The starting design was a 112-residue nanobody directed at a ubiquinol-cytochrome c chaperone domain-containing protein from Hyphomicrobiales.

Target: MIFSLFRKDPRRTTIATLYKRIATASRAPGLYAALGIPDTLEGRFEALSLHMVLVLRALRQLPQPADEVAKDLTDAFFRDMDASLREMGVGDTVVPKRMKKVAESFYGRAHAYDAPLNADDGEALALAFGRNVYGGEAPAGPLARYAFAADRGLKAMDLDTLLETGPTFPEPETFA

Starting nanobody: EVQLVESGGGLVQAGGSLRLSCVASGITLGYDFLAWYRQPPGNERDWVATIIGSYTLYADSVKGRFTVSRDNAKNTLYLQMNSLEPEDTATYYCWDGYEKIWGQGTLVTVSS

A model of the two together, with the target as the first chain:
């Protein structure tokens, strides 16, 4: 049978693995214990959103098919948020409204972090983190240094390494 | 530098169908957060539908009648509107949720 010569698309498994690695990195204890991200539902969302933004930024620098990977990764993120809301007991009729707010928050963070990262503006990024992650007026210098280091490291990776080995992030404790 | 241009609006009889288009330029890849809103005459803008990659969301008032879709090759967002009612009369706007940019709008009038 000639159909056996074409593998079924393993891309769903690969994207699921990539997303899981990003989610795992966002739960690294040093982000909370050393860098002081609140260990709450909201703080975990902020950490996950940051790590997603950093990987999506790296994918934007890469040639095709990196844009398809970025779209599929984004899909995996929002499907996980939908599943998380339902597991928390959010009713089926309320989930769409909540997901709209999740999207607004995520893309608001992406916009807020992209500009300082693009401009190499450590002070502006630290201020954005202070407001969005720590809920205050004080700049979050340690998290900003972590994010710049992660951004540089991820942008040095090619697509095959991102998908096969996975994204690498610095140790959060080294920036405390 | 995102630009959104809607088209396809017009006059249609109740029960009819219409497809709106939104041609998007300057969209940041991986940040495909697009939506349709509508503003009925003399009222505030109401959310209609959102598309995030392949994930779609609808307002209760349009669920089952409207379908949002995207043609990535043409950078175009569509809103297929079926079973139109006079209450669907509005200016329809395309919105980019990343840059928070609105299109100019396209008027849809549904007559009895």
């Amino acid at each position: 049978m000639i159909f056996s010569l074409f593998r079924k698309d393993p891309r769903r498994t690969t994207i699921a693995t990539l997303y899981k690695r990003i989610a795992t990195a966002s739960r690294a204890p040093g982000l909370y214990a050393a860098l002081g991200i609140p260990d709450t539902l909201e703080g975990r969302f902020e950490a996950l959103s940051l790590h997603m933004v950093l990987v999506l930024r790296a994918l934007r620098q890469l040639p095709q098919p990196a844009d398809e990977v970025a779209k599929d990764l984004t899909d995996a993120f929002f499907r996980d948020m939908d599943a998380s809301l339902r597991e928390m007991g959010v009713g089926d009729t309320v989930v769409p409204k909540r997901m709209k707010k999740v999207a607004e928050s995520f893309y608001g963070r992406a916009h807020a972090y992209d500009a300082p990262l693009n401009a190499d503006d450590g002070e502006a990024l630290a201020l954005a983190f202070g407001r969005n992650v720590y809920g205050g007026e004080a700049p979050a210098g340690p998290l900003a240094r972590y994010a710049f280091a992660a951004d540089r490291g991820l942008k040095a990776m090619d697509l095959d390494t991102l998908l096969e080995t996975g994204p690498t992030f610095p140790e959060p404790e080294t920036f405390a | 530098e995102v630009q959104l241009v809607e088209s396809g609006g017009g006059l249609v009889q109740a029960g009819g169908s219409l497809r709106l288009s939104c041609v998007a330029s300057g969209i940041t890849l991986g940040y495909d957060f697009l939506a349709w809103y509508r503003q009925p005459p003399g009222n505030e803008r109401d959310w209609v539908a959102t598309i995030i990659g392949s994930y779609t969301l609808y307002a209760d008032s349009v669920k089952g009648r409207f379908t949002v879709s995207r043609d990535n090759a043409k950078n175009t967002l569509y809103l297929q509107m079926n079973s139109l009612e006079p209450e669907d009369t509005a200016t329809y706007y395309c919105w980019d949720g990343y840059e928070k940019i609105w299109g100019q709008g396209t008027l849809v009038t549904v007559s009895s």

All structures and binding outcomes here come from computation, not experiment. Residues are numbered sequentially along each chain, without an antibody scheme.

The nanobody sat across the target's helices. In CDR1, Tyr31 lay against target Leu56, Tyr107 and Ala110 and hydrogen-bonded to Arg60 and Asp114, while Phe33 covered Ala103, Glu104 and Tyr107. In CDR2, Ile52 met target Phe78, Ser54 bonded to Asp75 and Arg79, and Tyr55 bonded to Asp82. From CDR3, Tyr98 rested on target Ala110 and His111 and bonded to Asp114. Every swap was made in the binder, on the current lead.

The first trial was Gly30Phe/Tyr31Leu/Tyr55Arg/Tyr98His, and its predicted effect on affinity was strongly detrimental. No reliable pose emerged. Three tyrosines that had hydrogen-bonded to target aspartates were replaced at once, a plausible cause that could not be assigned to any one swap.

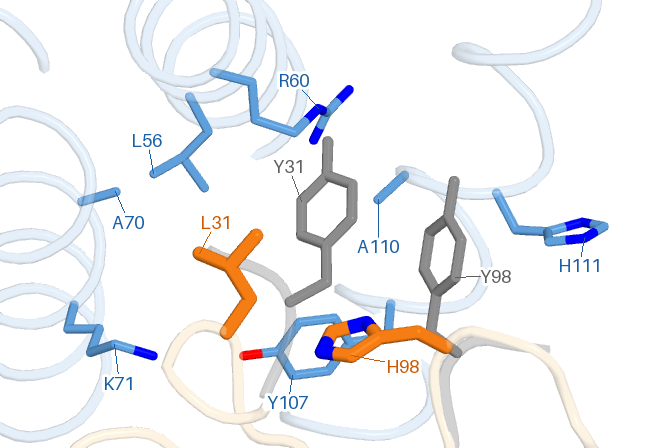
Tyr31Leu and Tyr98His laid onto the earlier pose near target Leu56, Tyr107 and His111, with old side chains gray, new ones orange and target residues blue. Each close-up shows one of several predicted models, with close polar atoms joined by dashes; some don't hold up in repeat predictions, and the text doesn't count them.

Following Tyr31Pro/Gly97Arg, predicted affinity fell far below the current lead's, and the placement became uncertain. Proline lacks the tyrosine's reach and hydroxyl, while arginine may have crowded a spot where glycine had only grazed target Tyr107.

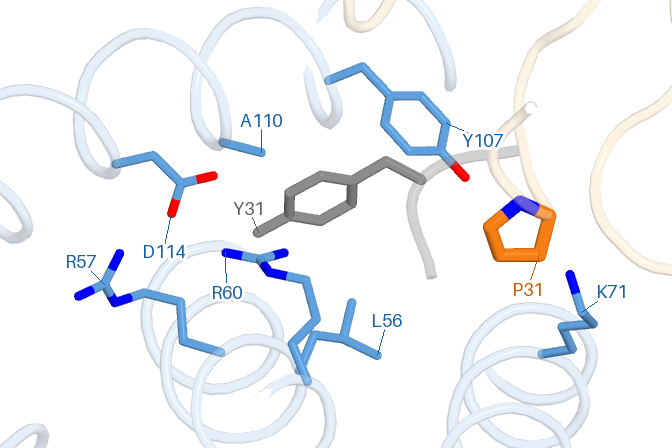
Tyr31Pro laid onto the earlier pose near target Leu56, Arg60 and Asp114.

The Leu29Ser/Tyr98Thr variant was predicted to bind much less strongly than the current lead. It did not dock convincingly. Both swaps shortened contacting side chains: Leu29 had touched target Asp67, and threonine was probably too short to span Ala110, His111 and Asp114 as Tyr98 had.

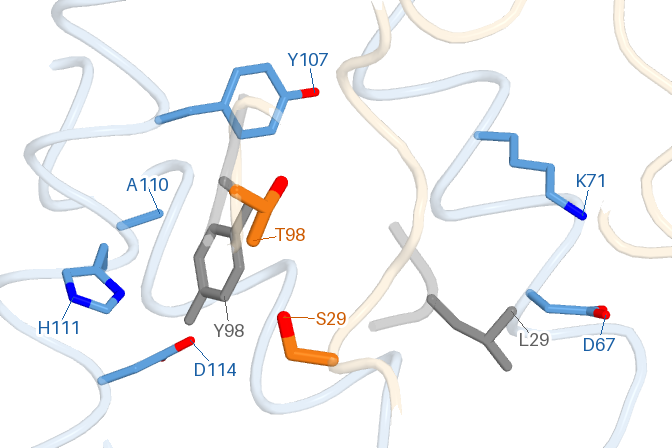
Tyr98Thr and Leu29Ser with target Asp67, His111 and Asp114.

For Thr28Asp/Tyr31Ile/Leu57Val/Tyr98Asn, the computed effect was severely detrimental. Without a dependable pose, the cause stayed open. The swaps removed both rings near target Ala110, added charge beside Arg60, and trimmed the leucine lying on Pro96, Met99 and Lys100.

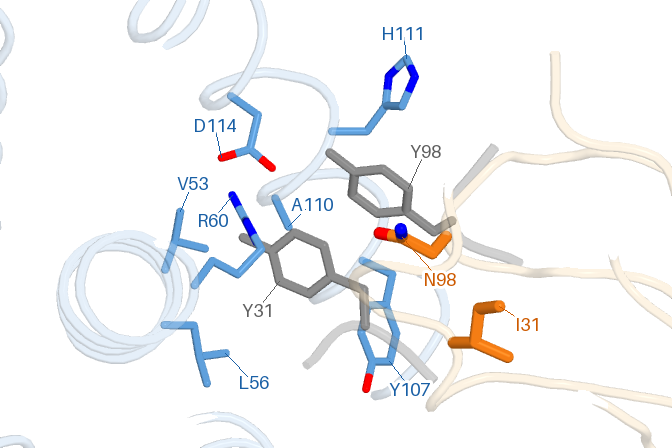
Tyr31Ile and Tyr98Asn laid onto the earlier pose near target Leu56, Ala110 and Asp114.

With Leu29His/Gly30Glu/Asp32Thr/Tyr55Asp, modelled affinity dropped sharply, and no trustworthy complex formed. Aspartate at 55 would have faced target Asp82, possibly replacing a hydrogen bond with repulsion. Glutamate also added bulk where the Gly30 backbone had bonded to target Thr74.

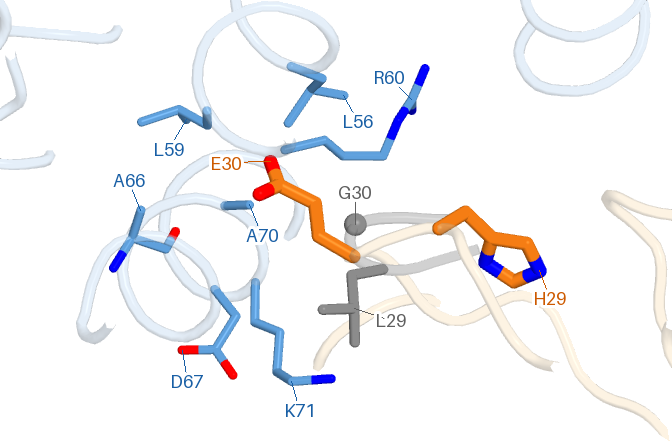
Leu29His and Gly30Glu laid onto the earlier pose near target Arg60, Asp67 and Lys71.

The Ile52Val/Gly53Pro variant was predicted to bind more strongly and became the current lead. Valine kept target Phe78 and Tyr107 but let go of Ala103. Proline packed against target Lys71 and Thr74, where glycine had only brushed Asp75. Binder Asp32 gained a backbone hydrogen bond to Tyr107 and Tyr55 reached Phe78, although the Gly30 bond to Thr74 disappeared. Proline may have filled space and stiffened the loop, but neither swap was tested alone.

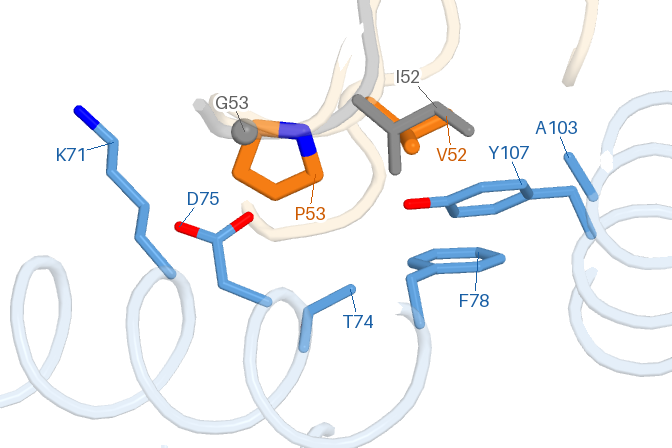
Ile52Val and Gly53Pro with target Lys71, Thr74, Phe78 and Tyr107.

From Tyr31Ile/Asp32Asn, essentially no effect on affinity was expected, and the lead stayed. Isoleucine gave up the tyrosine's packing and its bond to target Asp114, settling against Lys71 instead. The backbone bond to target Tyr107 passed from position 32 to 31, and binder Leu29 lost a contact with Arg60. The gains and losses apparently balanced.

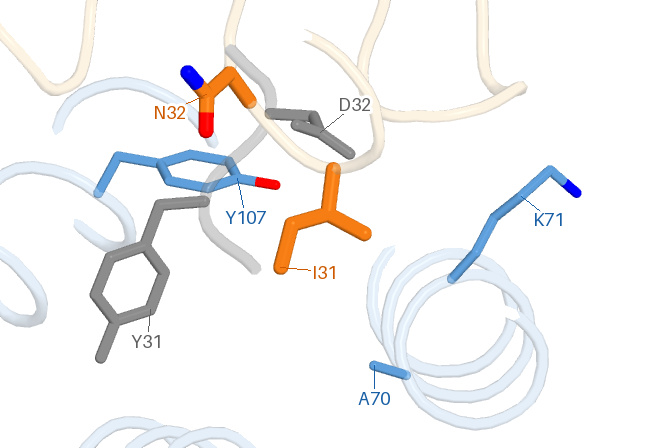
Tyr31Ile and Asp32Asn near target Ala70, Lys71 and Tyr107, with the old binder laid onto the new pose.

After Leu29Asp/Tyr31Ser/Asp32Phe/Val52Ala, predicted affinity decreased steeply. The pose was unresolved, but serine and alanine offer little surface where Tyr31 had covered target Leu56 and Val52 had met Phe78. Thinner packing around Tyr107, which both had touched, was one possible cause.

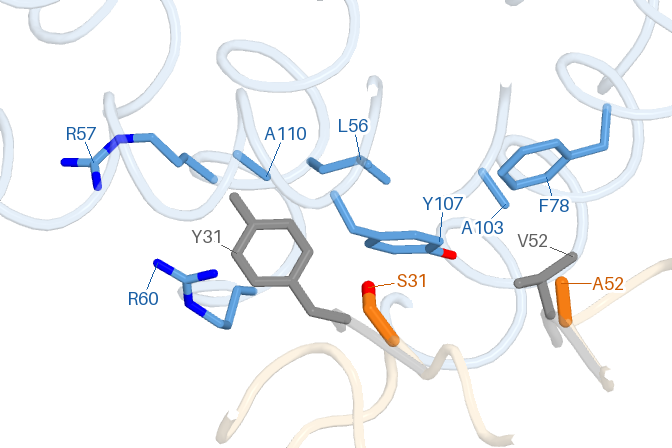
Tyr31Ser and Val52Ala laid onto the earlier pose near target Leu56, Phe78 and Tyr107.

The Tyr31Thr/Phe33Arg/Tyr55Ile/Tyr98Phe variant bound far more weakly in the model, with no credible placement. Arginine put a charge on the partly nonpolar patch at target Ala103 and Tyr107, and isoleucine could not keep Tyr55's bond to Asp82. These changes obscured whether the conservative swap at 98 mattered.

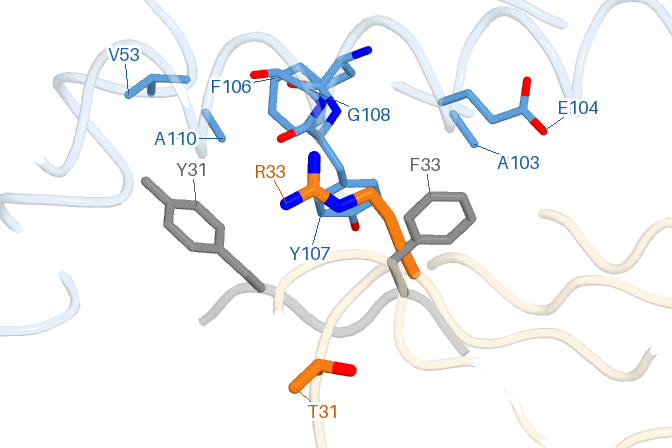
Tyr31Thr and Phe33Arg laid onto the earlier pose near target Ala103, Glu104 and Tyr107.

The predicted effect of Phe33His/Pro53Thr/Tyr58Val/Tyr98Leu was heavily detrimental, and the docking was unreliable. The rings flanking target Tyr107 became a more polar histidine and an aliphatic leucine, while the proline against Lys71 and Thr74 was lost. Tyr58 had scarcely touched target Pro96.

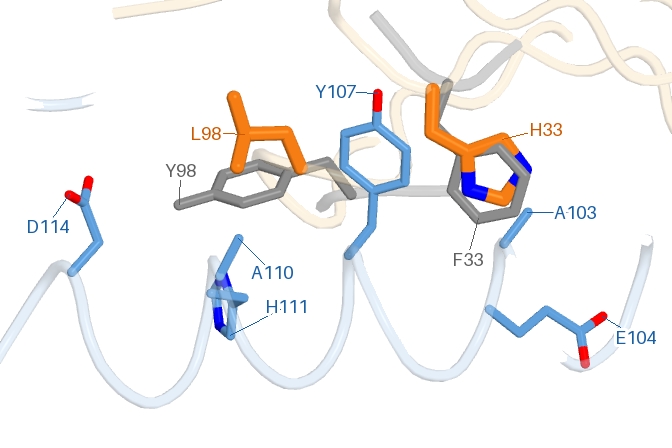
Tyr98Leu and Phe33His with target Glu104, Tyr107 and His111.

Following Tyr31Ile/Asp32Asn/Phe33Met/Glu99Tyr, predicted affinity increased, and this variant became the current lead. Ile31 packed on target Leu56, Ala70 and Lys71, with its backbone bonded to Tyr107, which Asn32 only grazed. Met33 kept the phenylalanine's partners, and Tyr99 made no lasting contact. Because the first two swaps had been neutral together, the gain appeared to need one or both of the others. Flexible methionine may have let CDR1 settle more closely, or losing glutamate may have helped near target Asp114, but the contacts did not decide this.

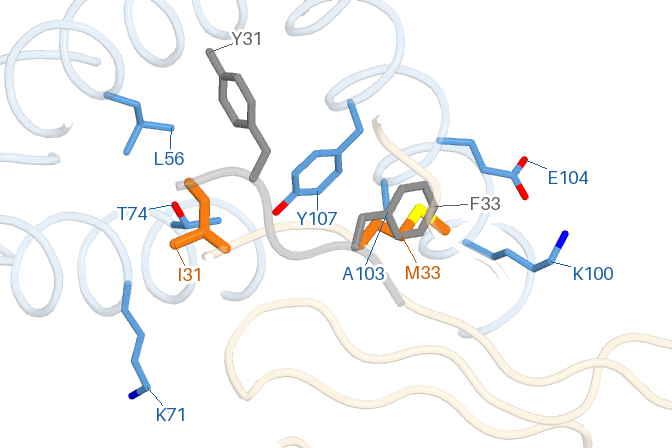
Tyr31Ile and Phe33Met with target Leu56, Lys71, Ala103 and Tyr107.

The Thr50Ser/Pro53Leu variant was expected to bind much less strongly than the current lead. No well-defined pose remained. Thr50 had made only glancing contact with target Lys100, so suspicion fell more on leucine, which is bulkier than proline and would not restrain the loop beside Lys71 and Thr74.

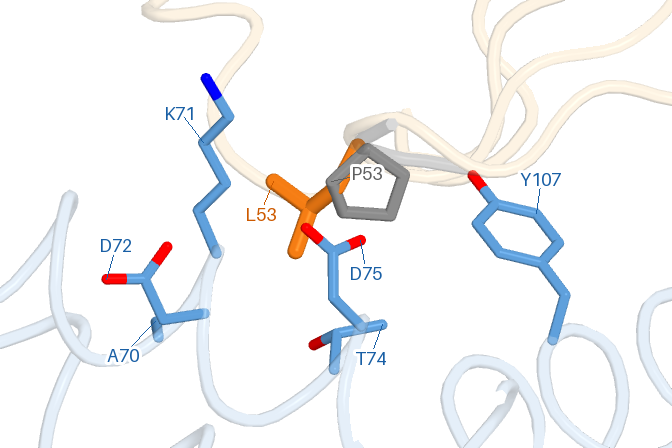
Pro53Leu with target Lys71, Thr74 and Asp75.

For Ser54Asp/Leu57Tyr, the computed effect on affinity was negligible, and neither swap was kept. Asp54 formed a salt bridge with target Lys71 and retained the backbone bond to Asp75, but brought its own negative charge close to that residue. Tyr57 held target Pro96 and Met99 without Lys100. Binder Tyr55 moved from Asp82 to Asp75 and Arg79, Trp47 reached Pro96, and Ile31 left Leu56. The salt bridge thus came within a trade that seemed to yield nothing overall.

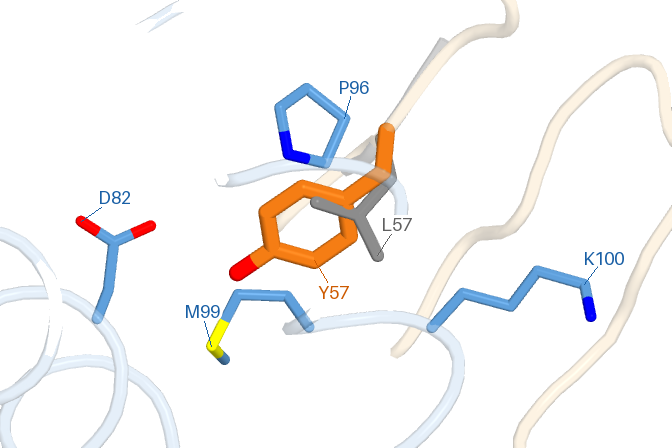
Leu57Tyr with target Pro96, Met99 and Lys100.

With Ile31Val/Tyr55Arg, modelled affinity decreased greatly, and the binder could not be placed with confidence. Arginine might have paired with target Asp82, but it lacks the ring that had lain on Phe78 and Met99 and would have been near Arg79. Valine also offered less reach toward target Leu56.

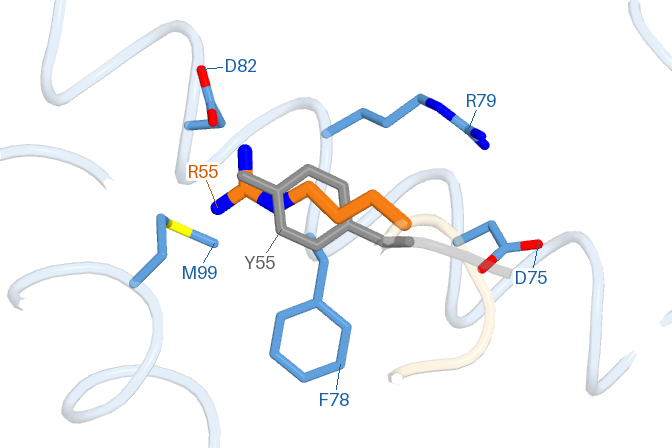
Tyr55Arg laid onto the earlier pose near target Phe78, Arg79, Asp82 and Met99.

The Pro53Glu/Tyr98His variant was predicted to bind far more weakly, again without a secure pose. Glutamate replaced the proline with a flexible acid near target Asp75. Histidine, though aromatic, was probably too short to cover target Tyr107 and His111 while bonding to Asp114.

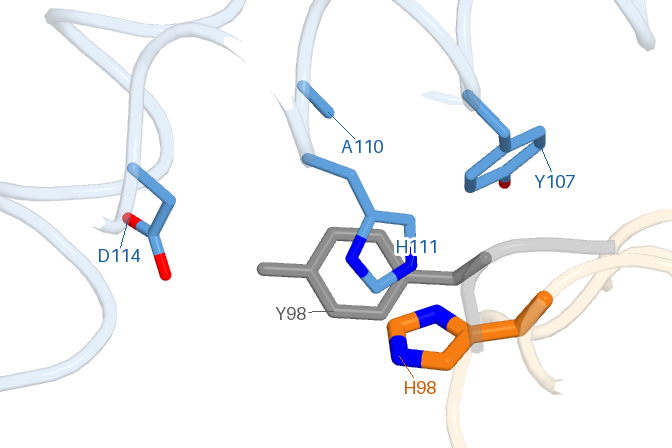
Tyr98His with target Tyr107, Ala110, His111 and Asp114.

The expected effect of Ser54Lys/Tyr98Trp was strongly detrimental, leaving the binding mode unclear. Lysine removed the hydroxyl bonded to target Asp75 and added positive charge near Lys71 and Arg79. Tryptophan's wider ring may not have fitted where tyrosine had reached Asp114.

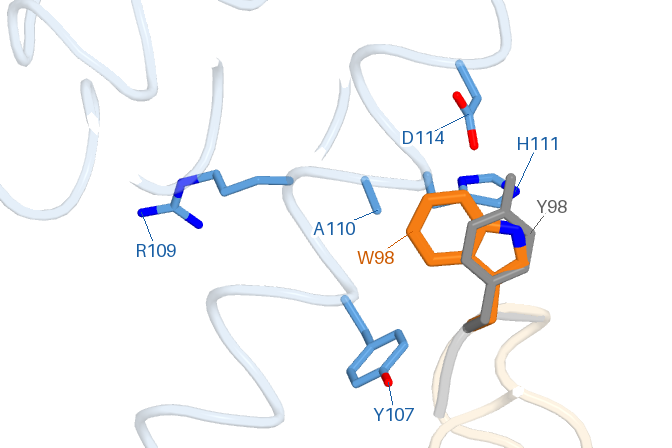
Tyr98Trp laid onto the earlier pose near target Tyr107, His111 and Asp114.

The best design overall carried Tyr31Ile/Asp32Asn/Phe33Met/Ile52Val/Gly53Pro/Glu99Tyr. Its interface was modelled with confidence, and its predicted binding was far better than the starting design's.

Final nanobody: EVQLVESGGGLVQAGGSLRLSCVASGITLGINMLAWYRQPPGNERDWVATIVPSYTLYADSVKGRFTVSRDNAKNTLYLQMNSLEPEDTATYYCWDGYYKIWGQGTLVTVSS

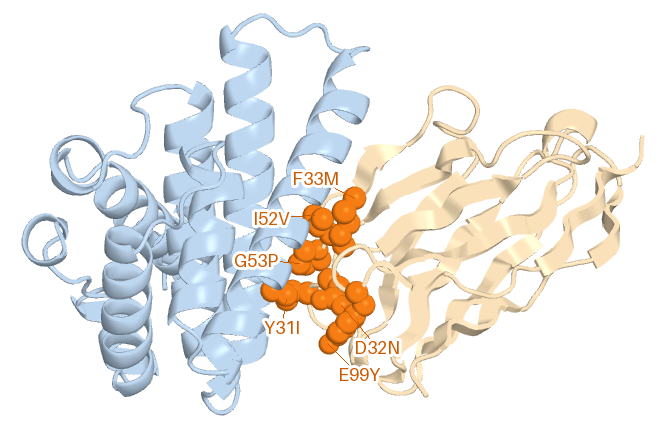
The whole final complex, with the target pale blue, the binder pale orange and side chains that differ from the start as orange spheres.

The predictions favored compact, nonpolar packing around target Tyr107 and Phe78, edged by hydrogen bonds to aspartates. On the binder, that meant isoleucine at 31 against Leu56, Ala70 and Lys71, methionine at 33 over Ala103 and Tyr107, valine at 52 on Phe78, and proline at 53 against Lys71 and Thr74. Ser54, Tyr55 and Tyr98 bonded to target Asp75, Asp82 and Asp114 respectively, with both tyrosine rings also packing. Leu57 covered target Pro96 and Met99, and framework Tyr37 and Trp47 engaged Lys100.

The predictions argued against replacing Tyr55, Tyr98 or Pro53, shrinking position 31 below isoleucine, or adding a charge simply because an opposite one lay nearby. Each of those changes came with other swaps, so the cautions are inferences about combinations rather than verdicts on single residues.